Mutating a nanobody against an Ammoniphilus GAF domain-containing protein

The target, a GAF domain-containing protein from Ammoniphilus: MSMAADIVTLELIAAVHQVTEVDQTTYDHLVHRLQNQVAHFDWVGIYLLDSLNEYDLKASSGDQMPESIARKAILQVPITSSCEEVLGRITVTSKTAIAFDESDYTSLEALAYEIGKKVEQSLKNHQ

The starting nanobody, numbered sequentially along its chain: QVQLVESGGGSVQAGGSLRLSCAASGSILLFAAVAWFRQAPGKGREGVAVIAIEKEYADAVKGRFTISQDNAKNTLYLQMNSLKPEDTAMYYCAALDYRSIPGDGLDPTNYDYWGQGTQVTVSS

The predicted pose of the binder on its target:
């Protein structure tokens, strides 16, 4: 069994590379795989910025994000363009107060980077 | 290299309003939390309002102060209404990098970046 975020995210990066566009099916796949396969990822959400620069939740691994009383730790990484402009974010919560380490951040940053490349390309293709 | 610059401070009579602004040198969306703190003479620095996943306010300002942000302008605001003499303090903008592990949002030791402060004086 792999609890390591780096292994799960490598598999998900490969999946992102195989799609032409990051659509709803892809977003749903990403959040559910992260939540199901990384033991301390209790809720996962992927957000994109809308035309008003507000975060719009595209997919989540369950119901709404747990209330602050039920979640003890949060990890967030930006989804960025090739120019490092923010396009969205990945949010992960845990019921464990000291849940996340540097490997979790680095792994999710790598995944977010690959998502960002696809989102940026999709925006250019649709004018 | 993050820079935060506050403005909008000044003197007002009790019951008045002020709006503080904090301009960030980079994208405000790269912060896990942004907050306003204040420090009255002879007192420690205390949390006033935070935007993180949710907005959070100190009890002393609930219902009177509103924190907000404009992501396009990379600016954080504090709208202060119904001001009281006890609100007199130097007000500071603070931000926490997205890679930093969040703690209590009203605890000043949990923030990476600080502005220079802007003075708010409320006379009776």
């Amino acid at each position: 069994m792999s609890m390591a975020a780096d292994i799960v995210t490598l598999e998900l990066i490969a999946a992102v590379h195989q799609v032409t566009e990051v659509d709803q099916t892809t977003y749903d796949h990403l959040v559910h795989r992260l939540q199901n396969q990384v033991a301390h990822f209790d809720w996962v959400g992927i957000y994109l910025l809308d035309s008003l620069n507000e975060y719009d939740l595209k997919a989540s691994s369950g119901d709404q994000m747990p209330e602050s009383i039920a979640r003890k730790a949060i990890l967030q990484v930006p989804i960025t363009s090739s120019c490092e402009e923010v396009l969205g974010r990945i949010t992960v919560t845990s019921k464990t107060a000291i849940a996340f380490d540097e490997s979790d951040y680095t792994s999710l940053e790598a995944l977010a980077y690959e998502i960002g490349k696809k989102v940026e390309q999709s925006l250019k293709n649709h004018q | 290299q993050v820079q935060l610059v506050e403005s909008g401070g000044g003197s007002v009579q009790a019951g008045g309003s002020l709006r503080l602004s904090c301009a960030a040198s980079g994208s405000i969306l790269l912060f896990a939390a942004v907050a306003w703190f204040r420090q009255a003479p002879g007192k420690g620095r205390e949390g006033v309002a935070v935007i993180a996943i949710e907005k959070e306010y100190a009890d002393a300002v609930k219902g009177r102060f509103t924190i907000s942000q404009d992501n396009a302008k990379n600016t954080l605001y504090l709208q202060m209404n119904s001001l009281k003499p006890e609100d007199t303090a130097m007000y500071y903008c603070a931000a926490l990098d997205y890679r930093s592990i969040p703690g209590d949002g009203l605890d000043p030791t949990n923030y990476d970046y600080w502005g220079q402060g802007t003075q708010v004086t409320v006379s009776s």

All structures and binding effects described here came from computational prediction, and none was measured.

The first trial made R99K and I101G in the binder's CDR3. R99 had formed salt bridges with the target's E102 and E109, while I101 only grazed target F100 and Y105. The pair scored below the starting design, which remained the current lead. No reliable binding pose emerged. Lysine keeps the charge but lacks arginine's broad hydrogen-bonding group, and glycine loosens a loop, so either could have contributed.

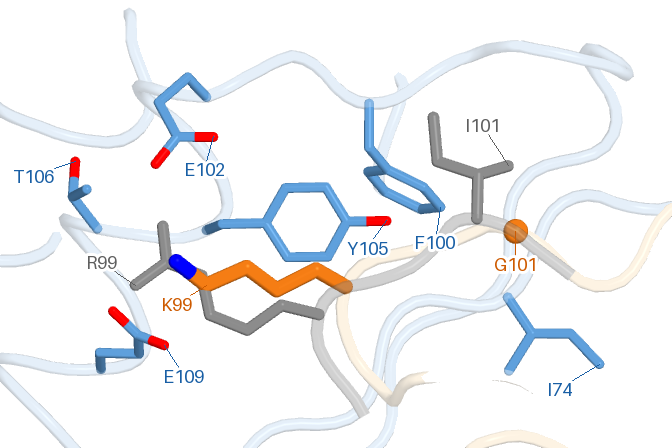
R99K and I101G near target F100, E102, Y105 and E109, with old side chains gray, new ones orange and target residues blue. Throughout, dashed lines are the polar contacts of just the one model drawn; a bond that most other predictions lack is treated as absent in the text.

The second trial made Y98F alone. The binder's Y98, in CDR3, had rested on target V77, P78 and E109 and hydrogen-bonded to E109. The mutation was computed to be strongly unfavorable, leaving the complex without a dependable pose. Phenylalanine lacks the hydroxyl, which suggests that the starting arrangement relied on the bond to E109.

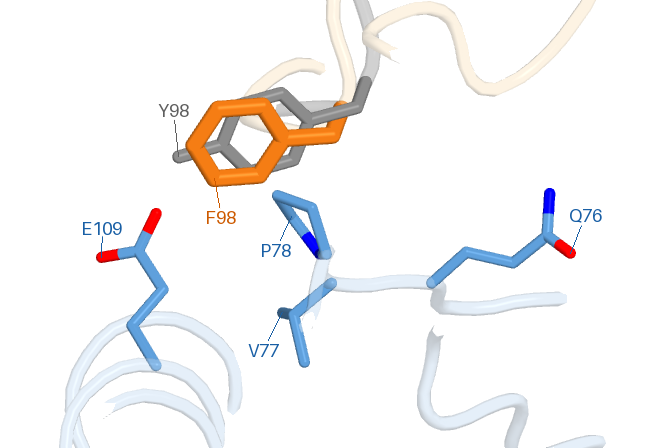
Y98F beside target Q76, V77, P78 and E109.

The third trial combined Y98F with R99G, changing both of the binder residues that had bonded to target E109. This design outperformed the start in silico and became the current lead. The pose shifted: F98 lay against target Q76, V77, P78 and R89, and G99 made a backbone-to-backbone hydrogen bond with Q76. The backbone of binder A32 also bonded to target R89. Since Y98F alone had fared badly, glycine made the difference in this pairing, probably by letting CDR3 lie close along the target's strand, where the hydroxyl was no longer needed.

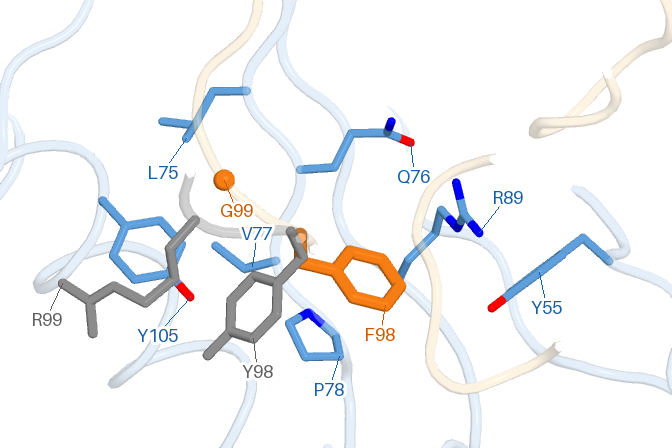
Y98F and R99G with target Q76, V77, P78 and R89.

The fourth trial made A32Q in CDR1, where alanine had bonded to target R89 through its backbone. The result was far inferior to the current lead by the score. With no trustworthy pose to inspect, the cause was unclear, though the longer side chain may have fitted poorly in this version of the interface.

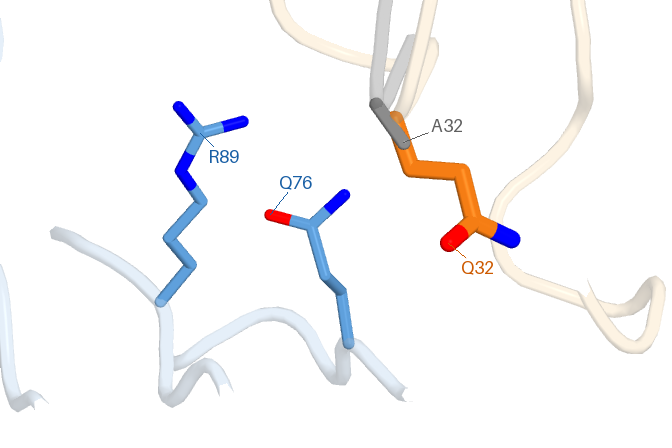
A32Q near target Q76 and R89.

The fifth trial paired A32G, at that same R89 contact, with S100M in CDR3, where serine had lightly brushed target I74, L75 and F100. The pair was predicted to be neutral and was not kept. The backbone of G32 bonded to target Q76 instead, and M100 leaned on target F100 and D101. Binder L29 and I53 also changed partners, so gains and losses may have cancelled.

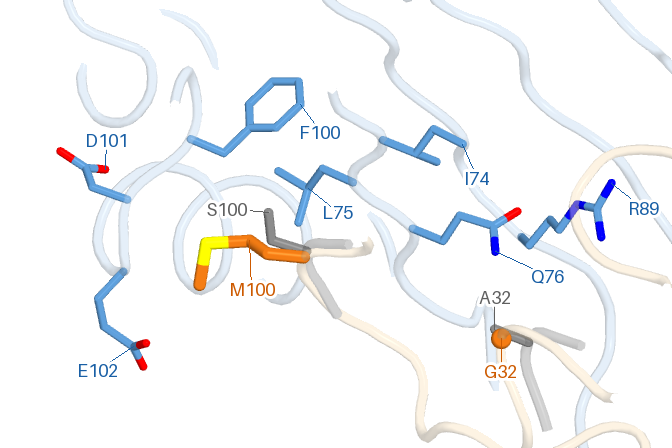
A32G and S100M with target Q76, R89, F100 and D101.

The sixth trial made L29V in CDR1 and I101D in CDR3. L29 had sat against target L49 and N53, and I101 had met target I74 through both nonpolar contact and a backbone hydrogen bond. The design scored far below the current lead and gave no credible pose. Shortening the leucine and placing a charge beside a hydrophobic residue were both plausible costs, which this trial could not separate.

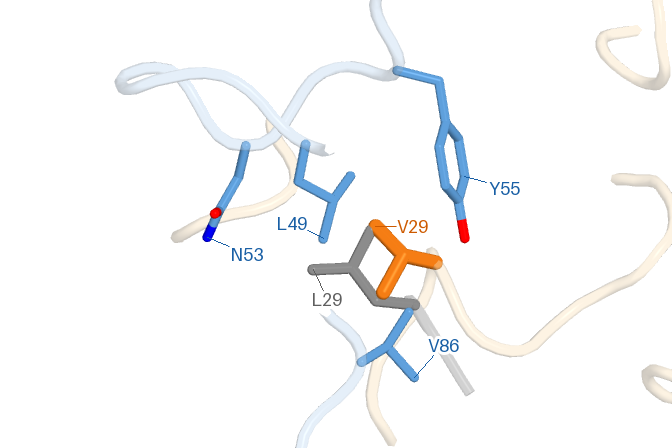
L29V near target L49, N53, Y55 and V86.

The seventh trial made G99A, at the binder residue whose backbone paired with target Q76. Adding this methyl group was predicted to be severely deleterious, and the pose became uncertain. The close approach to the strand probably left no room for a side chain, or required a backbone conformation that favors glycine.

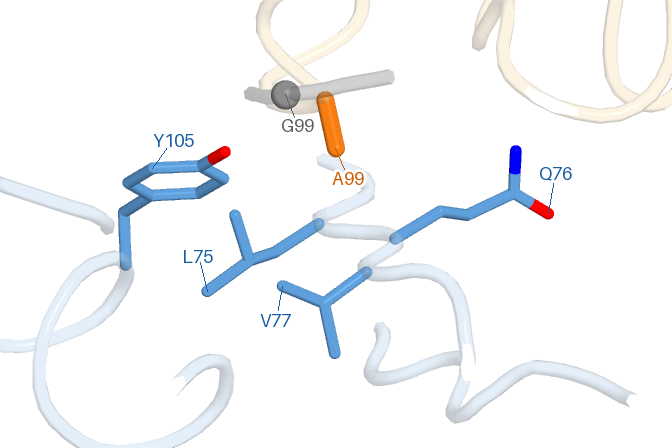
G99A beside target L75, Q76, V77 and Y105.

The eighth trial made A52V in CDR2, where alanine had made only marginal contact with target R89. The mutant was superior by the score and became the current lead. The backbone of V52 now hydrogen-bonded to R89, and that of binder A32 gained a bond to target Q76. Because these were main-chain bonds, the branched side chain probably helped indirectly, by steadying the loops in a suitable position.

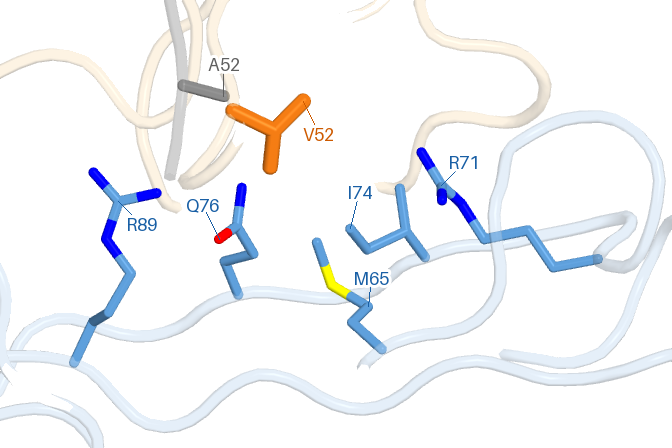
A52V with target M65, I74, Q76 and R89.

The ninth trial made E56Y in CDR2 together with S100M. E56 had formed a salt bridge with target R71, and S100 had skimmed target L75. The design scored about level with the current lead and was set aside. Y56 made only faint contact with target M65, S68 and R71, while M100 again met target F100 and D101. Either the salt bridge mattered little or the methionine offset its loss.

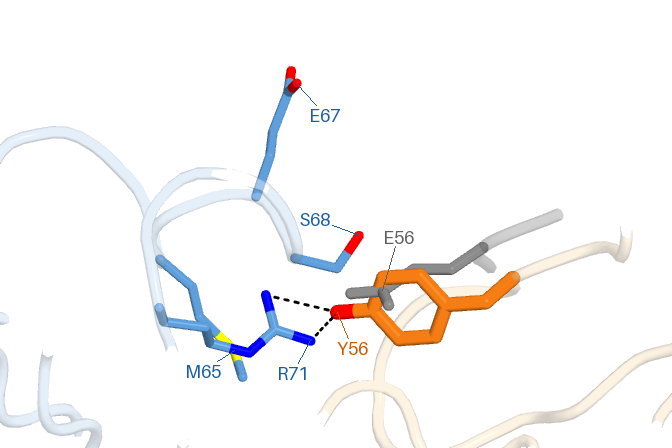
E56Y near target M65, S68 and R71.

The tenth trial made A32Q again, now with V52 present and the alanine's backbone bonded to target Q76 and R89. It was computed to be favorable and became the current lead. Q32 kept those bonds and added a side-chain hydrogen bond to Q76, while the backbone of binder G99 reached target Y105. Only A52V distinguished this design from that of the fourth trial, so the value of glutamine depended on position 52. Valine may have arranged the site so that the amide could reach its partner.

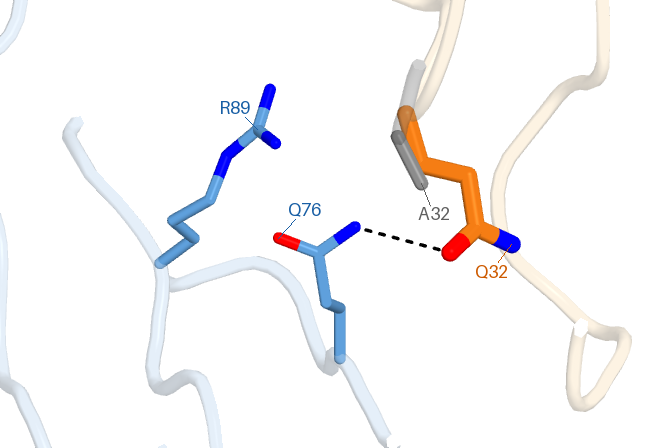
A32Q with target Q76 and R89.

The eleventh trial made V52D and F98M. The binder's V52 had held the backbone bond to target R89, and F98 had covered target Q76, V77, P78 and R89. The pair underperformed badly in silico, and no convincing pose was found. Aspartate might seem suited to a nearby arginine, but the contact there had been through the backbone. Losing the nonpolar valine, the flat ring or both could have been responsible.

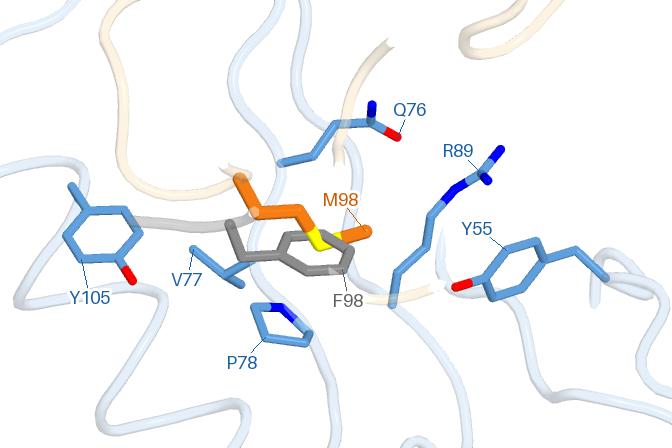
F98M beside target Q76, V77, P78 and R89.

The twelfth trial made E54D in CDR2 and P102D in CDR3. E54 had scarcely reached target M65, and P102 had rested on target I74. The design scored above the current lead and replaced it. In a shifted pose, D54 formed a salt bridge with target R71 and D102 lay against target I98. Binder G99 and I101 paired backbone to backbone with target Q76 and I74, although the backbone bonds from Q32 to Q76 and from G99 to Y105 were lost. The salt bridge may have helped, as may freeing CDR3 from proline, but neither mutation was tested alone.

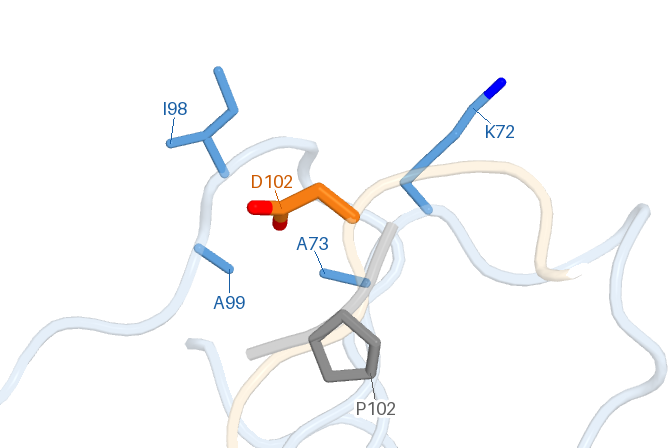
P102D near target K72, A73, I98 and A99, with the old binder laid onto the new pose.

The thirteenth trial made L30G in CDR1 and F98L. L30 had only grazed target E84 and V86, whereas F98 spanned target Q76 to P78 and R89. The combination was predicted to be strongly deleterious. G30 had no stable contact, and L98 retained only Q76 and P78. Binder Q32 lost its bonds to Q76 and R89, and V52 its bond to R89. Leucine probably filled the ring's place poorly, though a more flexible CDR1 could also have hurt.

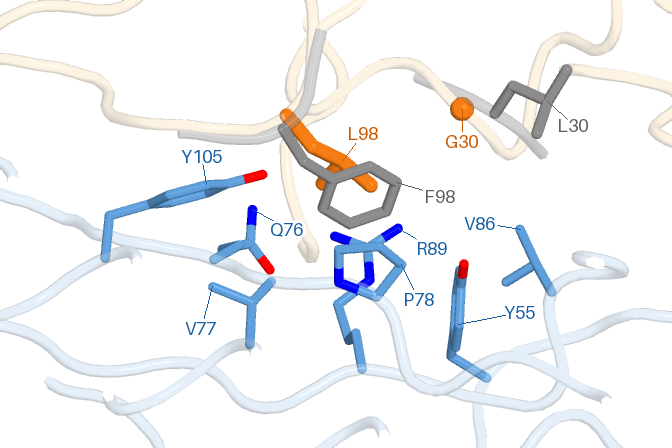
L30G and F98L with target V77, P78, V86 and R89.

The fourteenth trial made L29V alone, at the binder leucine lying against target L49 and N53. It scored far below the current lead. V29 lost L49 and hardly reached N53, the backbones of binder F31 and Q32 no longer bonded to target R89, and Q32 also let go of Q76. Leucine's reach seemed to hold CDR1 in place for these bonds, and its loss may have contributed in the sixth trial too.

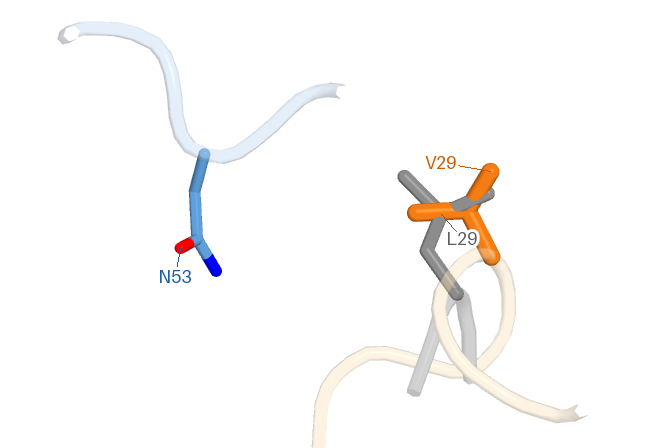
L29V near target N53, with the old binder laid onto the new pose.

The fifteenth trial made F98W and I101T. The binder's F98 had occupied the patch around target P78, and I101 had both lain against and backbone-bonded to target I74. The pair was computed to be roughly neutral and was not carried forward. W98 kept the ring's contacts and added target V86, while T101 kept only the backbone bond. The salt bridge from binder D54 to target R71 disappeared, as did the bonds from binder F31 to R89 and E56 to S68. The patch apparently accepted a larger aromatic, with any gain balanced by losses elsewhere.

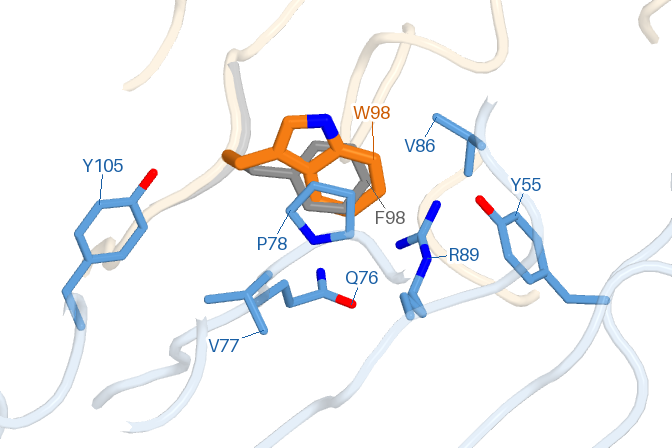
F98W with target Q76, V77, P78, V86 and R89.

The sixteenth trial made L29A and L30I in CDR1, where L29 had contacted target L49 and N53 and L30 had brushed target E84 and V86. The design was markedly inferior by the score. A29 made only slight contact with target N53 and Y55, while I30 settled against V86 and backbone-bonded to Y55. Binder F31 and Q32 lost the same bonds as with L29V, which pointed to the shortened residue 29, although L30I was not tested separately.

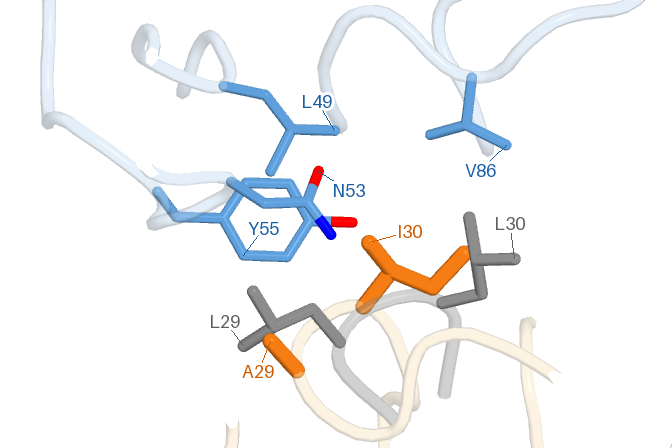
L29A and L30I near target L49, N53, Y55 and V86, with the old binder laid onto the new pose.

The best design overall came from the twelfth trial and carried A32Q, A52V, E54D, Y98F, R99G and P102D. It scored far above the start, with a confidently predicted interface.

Its sequence: QVQLVESGGGSVQAGGSLRLSCAASGSILLFQAVAWFRQAPGKGREGVAVIVIDKEYADAVKGRFTISQDNAKNTLYLQMNSLKPEDTAMYYCAALDFGSIDGDGLDPTNYDYWGQGTQVTVSS

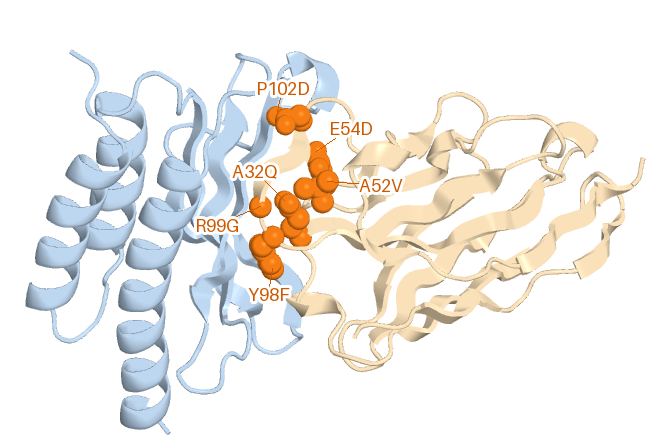
The whole final complex, with the target pale blue, the binder pale orange and side chains that differ from the start shown as orange spheres.

Against this target, the predictions favored a CDR3 running along the strand from K72 to P78, with the backbones of binder G99, I101 and G103 bonded to target Q76, I74 and K72. That arrangement called for glycine at binder position 99 and apparently an aromatic ring at 98, over target V77 and P78. Target R89 was held by the backbones of binder F31, Q32 and V52, and glutamine at 32, bonded to target Q76, was favored only once valine occupied 52. Binder L29 and I53 supplied nonpolar contact around target Y47, L49, Y55 and M65. Aspartates at binder 54 and 102 were favored as a pair, with D54 facing target R71, while positions 56 and 100 appeared more tolerant.

The predictions argued against shortening binder L29 or giving 99 even a methyl group in this pose. Less certainly, because they were tried only alongside other mutations, they disfavored nonaromatic residues at 98, glycine at 30 and aspartate at 52 or 101. Y98F and A32Q each reversed its predicted effect when another position changed, so a mutation's value held only for the background in which it was evaluated.